A protein surface that mixes aromatic rings with basic side chains poses a double problem: a partner must cover the rings with nonpolar groups while also accommodating the charges beside them. The FAD assembly factor SdhE from Hyphomicrobiales presented such a surface to a 91-residue minibinder. All structures and outcomes described here were computed, with binding judged by a model's score for the interface, and none was measured.

Target sequence: MNMRDCNVTTPADRDSTPADESRRRKLGFRCWHRGTREMDLLLGRFADANLAAMSDAEVAELERLVEAPDPELFGWIAGTRPVPANYDTPMLAAIRDFHRRHPVSGAI

Starting binder: SAAYARRARRRVLRKLRESGGRFTPEVQEEMREVIRVNLAGALWEDDIDEAVRFIIRDDRLFNAFIRMLLEGTREAKKEFLDAYVDIKFDQ

Predicted starting complex, target first:
Amino acid sequence: MNMRDCNVTTPADRDSTPADESRRRKLGFRCWHRGTREMDLLLGRFADANLAAMSDAEVAELERLVEAPDPELFGWIAGTRPVPANYDTPMLAAIRDFHRRHPVSGAI
Amino acid sequence: SAAYARRARRRVLRKLRESGGRFTPEVQEEMREVIRVNLAGALWEDDIDEAVRFIIRDDRLFNAFIRMLLEGTREAKKEFLDAYVDIKFDQ
């Protein structure tokens, strides 16, 4: 680091602000508080494993997904309902892949 | 059940009216019960206790709570939960 560097904060410093951490904790809380055990475990476990490493764009997409009604979201993740084009995203695919690898209802 | 959840909403409204808007211990216990049954397990017991404390101190959450009691719709319940989460994490 240059001792004479007087430049402004980098984007990485902005990404680690208290507001950014609060946003992610809020999203994690919403993922864990769906109102059914299966949805809590499906979204909450995904958030616990992934949320800290997400980009801001990925956080925004997860925020949008969790606003969908849980019966719709569950059907999209489980593959029992067609996915609307505006929800057919890399984030949904990541949640689907996580659920496949770490099933909620497994006796494992 | 839906009927029990509706009766709990009506009961809290009646008790608030009878207390003149005061949050007596009896009213607060009824507020915990109505939250518990109308949010169907979305909030855990510690969160429910906290939500009641926030309702008492925060007019926005109080107003959302009253709307949930009056309307009982999925939308009103979601608005209450969202307001609680905003207060909890954003101040």

In the starting complex, the target's helical Phe29 was surrounded by Leu43 from a binder loop, Asp47 from helix 3, and Tyr84, Val85, Lys88 and Phe89 from helix 5. Binder Trp44 and Asp47 met His33 in a target loop. Binder Asp82, Asp86 and Asp90 paired with the target's Arg30 and Lys26, and binder Lys78 with its Glu67. Each step modified the current lead, the best design up to that point.

The first step combined D82S and Y84H in helix 5, where Asp82 had formed a salt bridge with target Arg30 and Tyr84 had rested against Phe29. The variant was predicted to bind more weakly, and the starting design remained the lead. The model could not place it reliably. Losing a charge pair, shrinking an aromatic contact, or both may have been responsible.

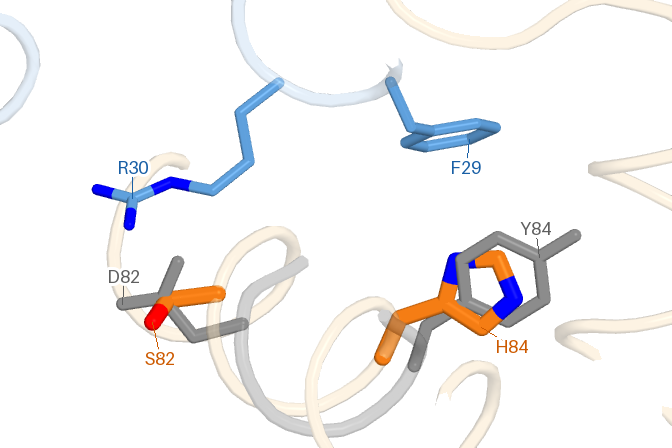
D82S and Y84H near Phe29 and Arg30, with old side chains in gray, new ones in orange and target residues in blue. In every panel, a dashed line is a polar contact in that particular model; the text goes by what most predictions agree on, which may be fewer bonds.

Next came A42R, at a loop alanine that had only grazed target His33 and Gly35. This substitution was expected to enhance affinity and was carried forward. Arginine extended the light contact to target Arg34, but so marginal a touch, between like charges, did not explain the gain.

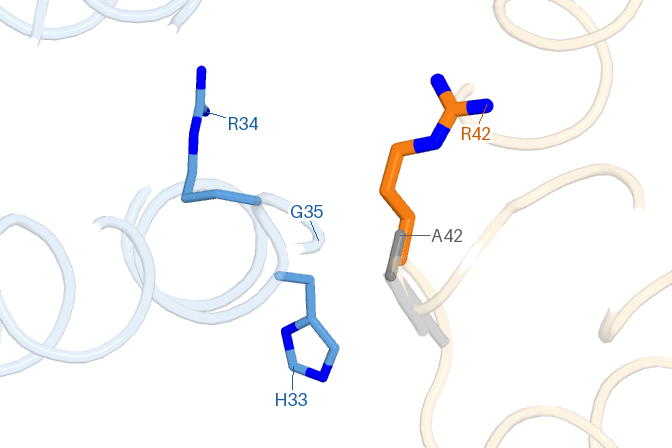
A42R beside target His33, Arg34 and Gly35.

W44M and V85H replaced the loop tryptophan lying against target His33 and the helix 5 valine lying against Lys26 and Phe29. The pair was far inferior by the score, and no dependable binding geometry emerged. Methionine lacks the broad face of an indole, and histidine brought a larger, polar ring to a nonpolar contact; either could have been costly.

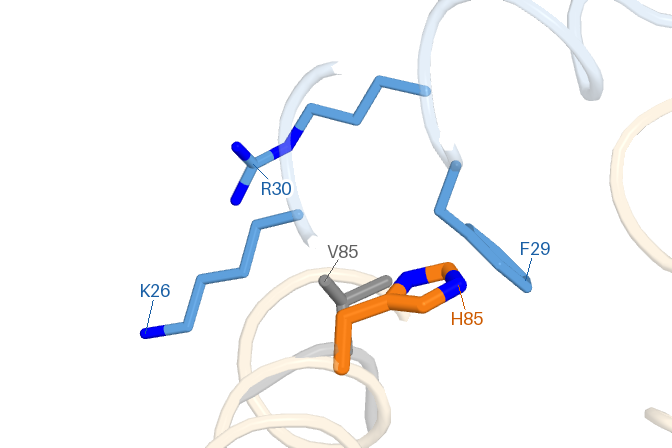
V85H overlaid on the earlier pose, with target Lys26, Phe29 and Arg30.

The fourth step introduced Y84E and D86P into helix 5. In the current lead, Tyr84 only brushed target Phe29, while Asp86 was paired with Lys26. Predicted affinity fell sharply, and the binder's position became uncertain. Proline removed the acid and probably disturbed the helix, since it lacks a backbone amide hydrogen, while glutamate would be a poor neighbor for a phenyl ring.

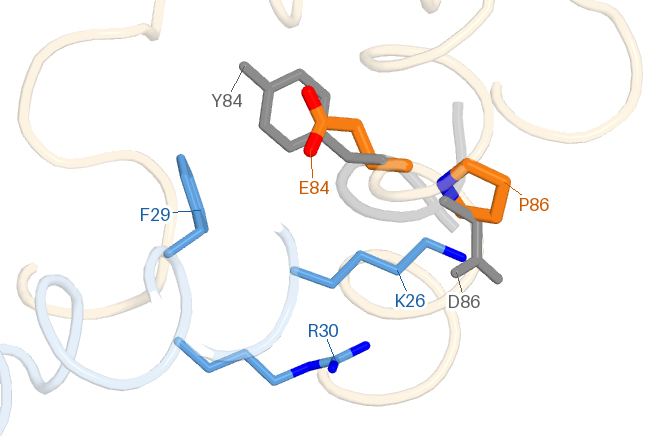
D86P and Y84E overlaid on the earlier pose, with target Lys26, Phe29 and Arg30.

L43F was then tried with Q91H. Leu43 had leaned on target Phe29, and the terminal Gln91 had just reached Ser22. This variant was predicted to bind much more weakly. Neither new residue kept a consistent contact, although binder Arg42 gained a hydrogen bond to the His33 backbone. A rigid ring may have been unable to occupy leucine's place, though the histidine's share was unknown.

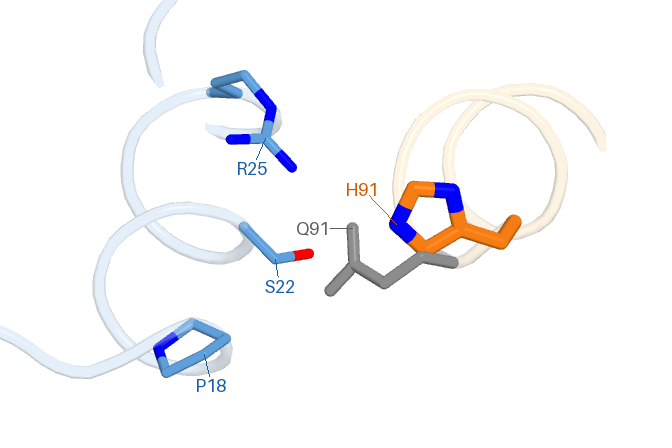
Q91H with target Pro18, Ser22 and Arg25.

The sixth step placed phenylalanine at two sites, W44F and Q91F, exchanging the indole against target His33 and the glutamine at the edge of Ser22. A large reduction in affinity was expected, and the model settled on no clear arrangement. Because Gln91 had made so little contact, the smaller ring at position 44 was the likelier cause.

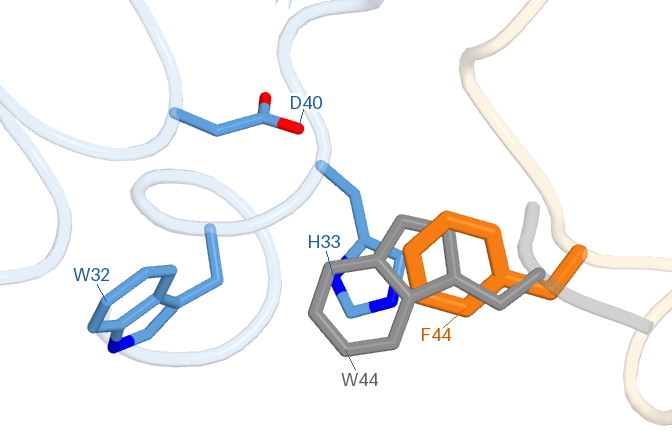
W44F with target Trp32, His33 and Asp40.

V85W, made alone, enlarged the valine seated against target Lys26 and Phe29. By the score it was greatly inferior, and it could not be docked with confidence. Tryptophan is amply hydrophobic, so the likely fault was bulk: the space between the helices seemed to suit a compact side chain, as the histidine variant had also suggested.

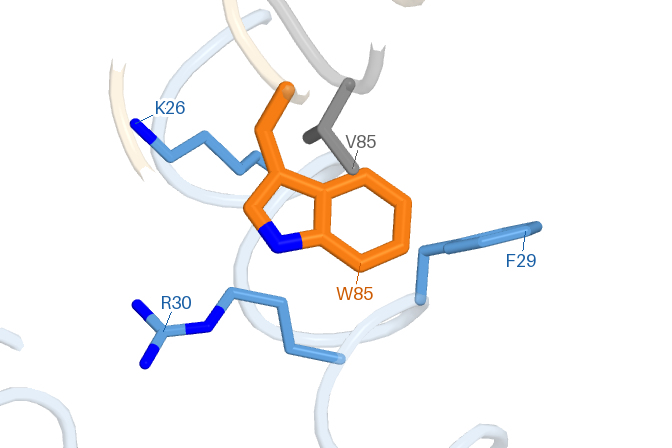
V85W with target Lys26, Phe29 and Arg30.

L43E and D82E put glutamate in place of the leucine on target Phe29 and of an aspartate that, in this lead, touched Arg30 only lightly. Much weaker binding was predicted, with no trustworthy pose. D82E preserved its charge, so suspicion fell mainly on position 43, where a carboxylate would have to shed water to sit against the ring.

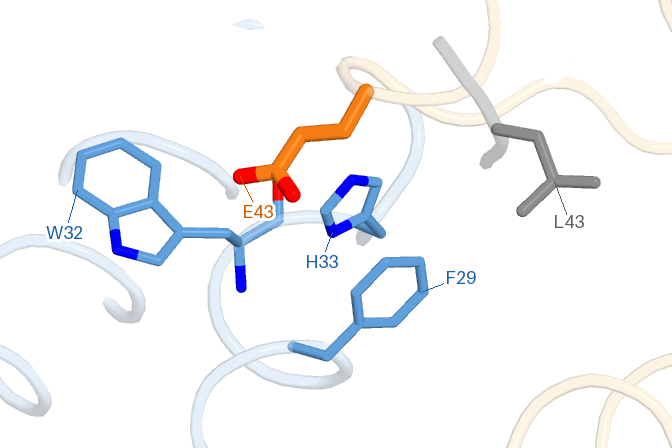
L43E overlaid on the earlier pose, with target Phe29, Trp32 and His33.

The ninth step joined W44H, D47L and Y84L. Trp44 had covered target His33, Asp47 had touched Phe29 and hydrogen-bonded to His33, and Tyr84 had skimmed Phe29. Together the substitutions were expected to reduce affinity severely, and the complex lost definition. Two large rings and a hydrogen-bonding group had gone at once, so the cause could not be narrowed down.

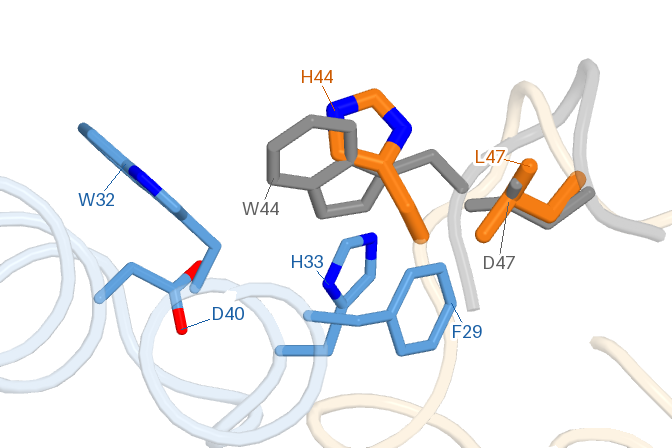
W44H and D47L overlaid on the earlier pose, with target Phe29, Trp32, His33 and Asp40.

A40P and L81F followed, at a loop alanine in faint contact with target Gly35 and a helix 5 leucine with no lasting target contact. The variant was predicted to bind more tightly and became the current lead. Pro40 stayed peripheral, but Phe81 reached Phe29, plausibly covering more of its ring. Binder Arg42 also gained hydrogen bonds with His33, involving the backbone of each residue, and Val85 lay against Arg30.

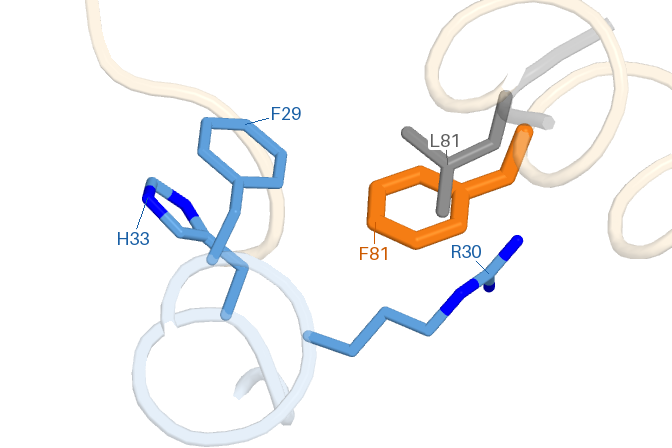
L81F with target Phe29, Arg30 and His33.

F81L then restored leucine in place of the ring touching target Phe29, leaving Pro40 intact. The reversal was inferior by the score. Leu81 failed to hold the contact, Tyr84 also left Phe29, and the Arg42 backbone lost its bond to His33. Asp47 regained a hydrogen bond to His33, but Arg42 drew near the like-charged target Arg34. This single change showed that Phe81 itself contributed, probably through its reach and flat face.

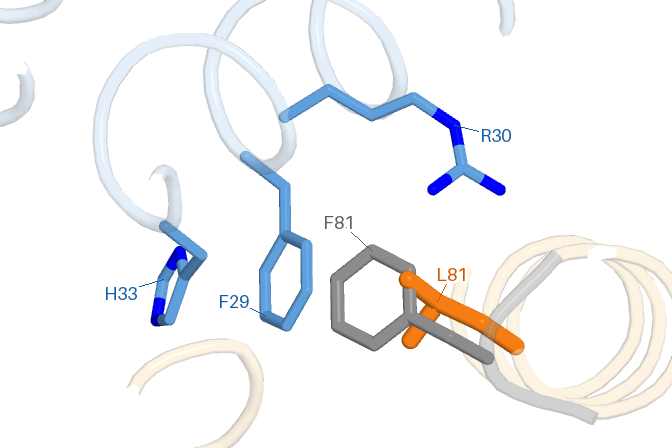
F81L with target Phe29, Arg30 and His33.

In the twelfth step, D47F replaced the helix 3 aspartate that lay against target Phe29. It was expected to reduce affinity and was not kept. Phe47 touched both Phe29 and His33, so the contacts alone did not account for the decline. A small polar residue may simply have fitted this position better.

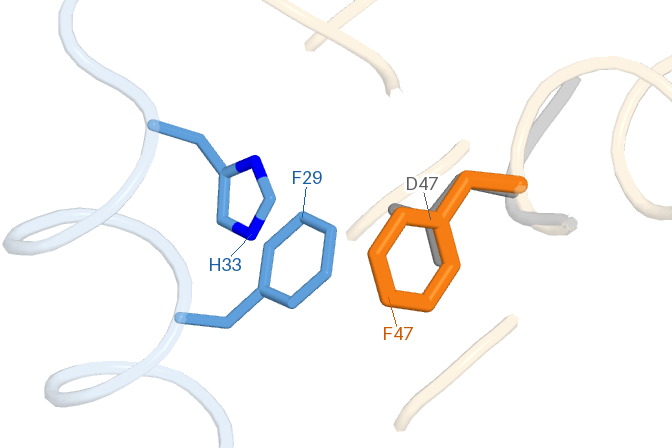
D47F with target Phe29 and His33.

V85F was paired with F89E. Val85 had contacted target Lys26, Phe29 and Arg30, while Phe89 had spanned Arg25, Lys26 and Phe29 and hydrogen-bonded through its backbone to Ser22. The model predicted far weaker binding and offered no reliable complex. Crowding at position 85 would fit the tryptophan result, and glutamate, despite the basic neighbors, could hardly reproduce a ring's nonpolar contacts.

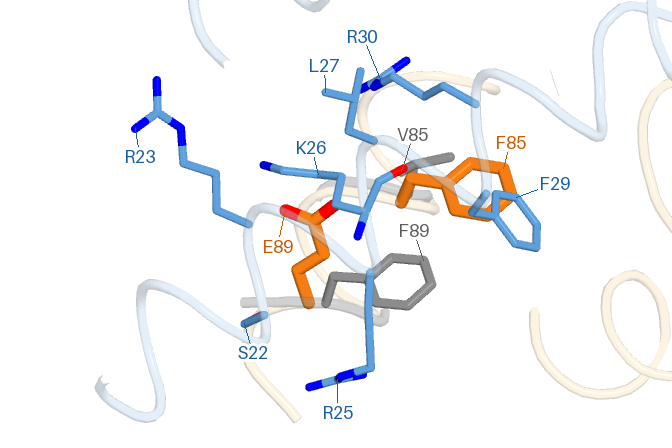
V85F and F89E overlaid on the earlier pose, with target residues including Ser22, Arg25, Lys26, Phe29 and Arg30.

D47E, I48V and F54L all fell in helix 3, and of the old residues only Asp47 regularly met the target, at Phe29. The combination scored as inferior to the current lead. Glu47 touched Phe29 and His33 and hydrogen-bonded to the latter, but Arg42 lost its bonds to His33 and Phe81 lost Phe29. The longer acid may have displaced them, or the other two substitutions may have shifted the binder's own packing.

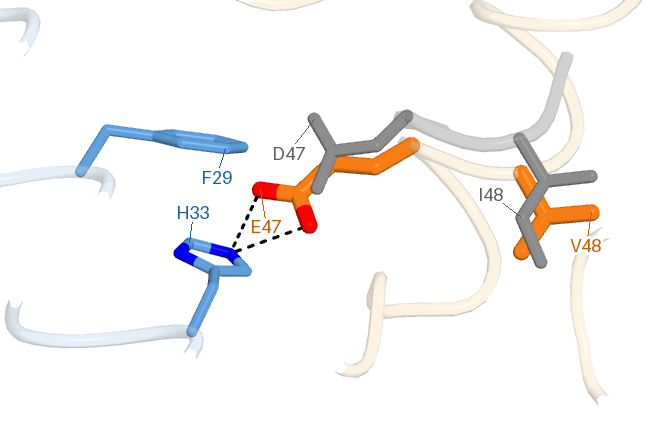
D47E and I48V with target Phe29 and His33.

Y84M, a single substitution, exchanged the tyrosine resting on target Phe29 for a flexible thioether. Expected affinity dropped steeply, and the binder had no well-defined placement. Hydrophobicity alone evidently did not suffice. Taken with the histidine, glutamate and leucine variants, this suggested a need for tyrosine's large ring or its hydroxyl.

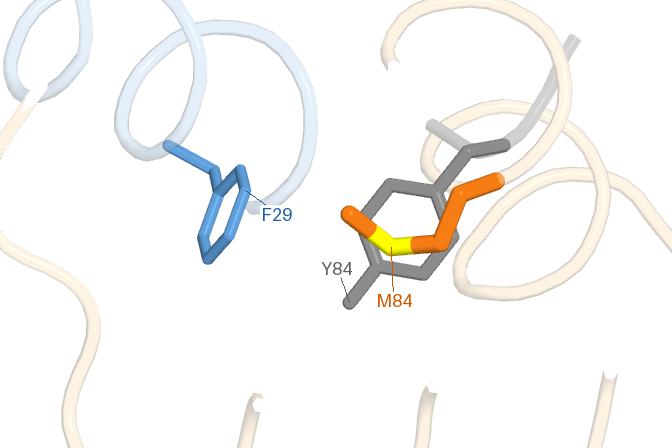
Y84M with target Phe29.

The sixteenth step, D47V with F81Q, altered two residues that both bordered target Phe29. The result was far inferior by the score and gave no convincing pose. Glutamine removed a ring already shown to be useful, and valine brought a branched nonpolar group to aspartate's place; their effects could not be separated.

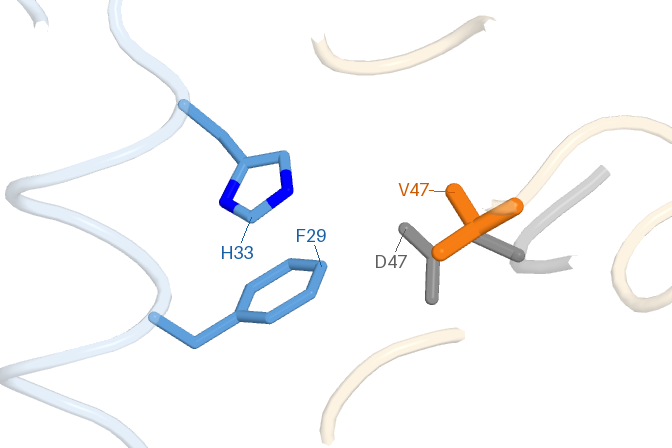
D47V with target Phe29 and His33.

G41F and F81K changed a loop glycine that had lightly touched target Gly35 and the phenylalanine against Phe29. Binding was predicted to be much weaker. Phe41 settled against target His33 and Arg34, and binder Arg42 formed a salt bridge with target Asp40, but Arg42 gave up its His33 hydrogen bonds and Lys81 held no contact. The new interactions apparently could not repay those lost.

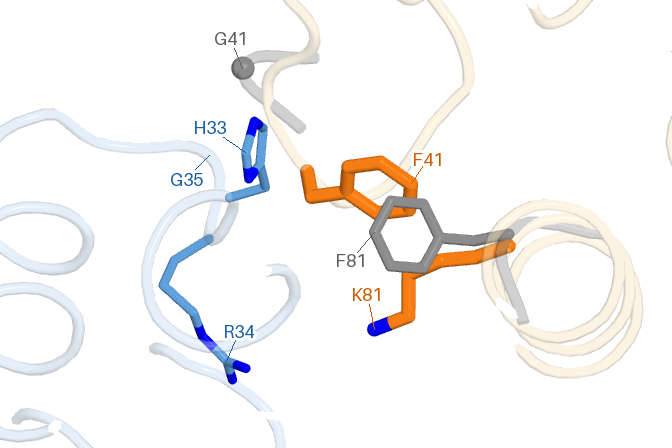
G41F and F81K with target His33, Arg34 and Gly35, the old binder overlaid on the new pose.

V27I, R53E and I87V lay in helices 2, 3 and 5, respectively, and none of the old residues had persistent contact with the target. The set was expected to enhance affinity and became the current lead. The new residues also stayed off the interface, leaving the gain unexplained by contacts. Adjusted internal packing was possible, as was a more negative charge facing a basic site.

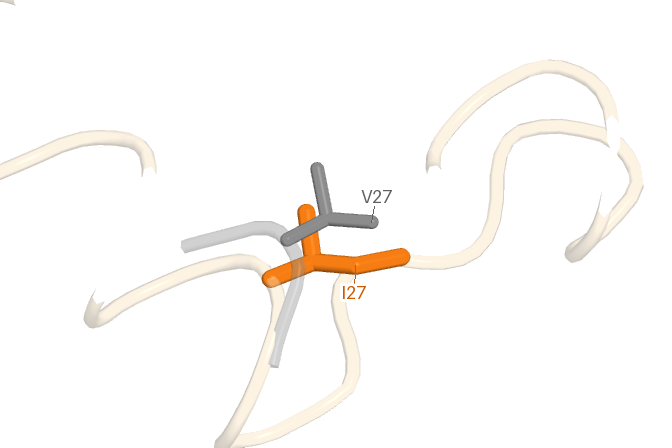
V27I, with no target residue near enough to be drawn.

P40A, D82M and D90N were made together. Pro40 had grazed target Gly35, Asp82 had paired with Arg30, and Asp90 had paired with Lys26 and hydrogen-bonded to Ser22. The variant was predicted to bind more weakly and was set aside. Ala40 still brushed Gly35 and Met82 lay along Arg30, but Asn90 disengaged and Val85 lost Arg30. Neutralizing the two acids was the most plausible cause, although the proline's part was not isolated.

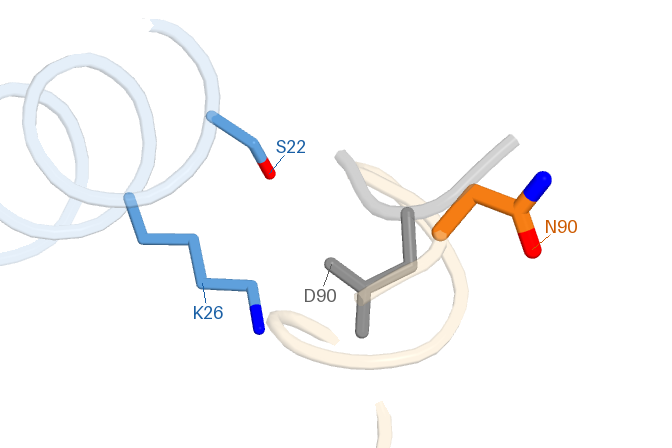
D90N with target Ser22 and Lys26.

The best design overall was thus that of the eighteenth step, carrying V27I, A40P, A42R, R53E, L81F and I87V. It was far superior to the start by the score, and its interface was modelled with confidence.

Final binder: SAAYARRARRRVLRKLRESGGRFTPEIQEEMREVIRVNLPGRLWEDDIDEAVEFIIRDDRLFNAFIRMLLEGTREAKKEFFDAYVDVKFDQ

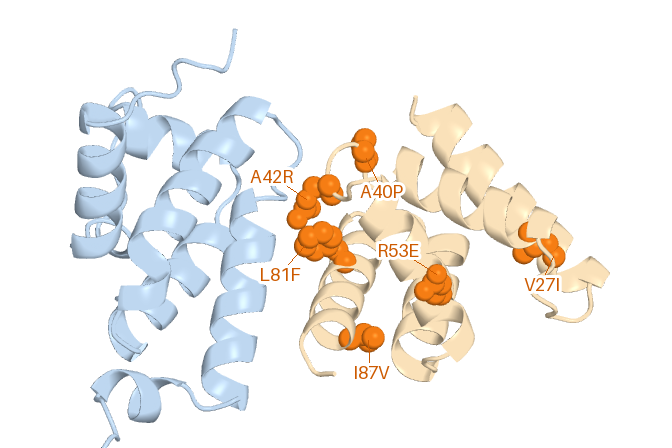
The final complex, with the target in pale blue, the binder in pale orange and side chains that differ from the start as orange spheres.

For this target, the predictions favored a close-fitting enclosure of Phe29 by binder Leu43, Asp47, Phe81, Tyr84, Val85, Lys88 and Phe89. Single substitutions gave the firmest guidance: an aromatic ring at 81, tyrosine at 84, a compact side chain at 85, and aspartate over phenylalanine at 47. Support for leucine at 43 and a ring at 89 came from combined changes. At target His33, the predictions favored tryptophan at 44, again on combined evidence, and arginine at 42, which hydrogen-bonded there in the final model. Around this center, the favored design kept acids at 82, 86 and 90 opposite Arg30 and Lys26, and Lys78 opposite Glu67, a pair that was never varied.

The predictions argued against added bulk at 43 or 85, polar or charged replacements for the nonpolar residues around Phe29, proline within helix 5, and removal of the flanking acids. A new contact was not enough in itself, particularly when it came at the expense of those already made with Phe29 and His33.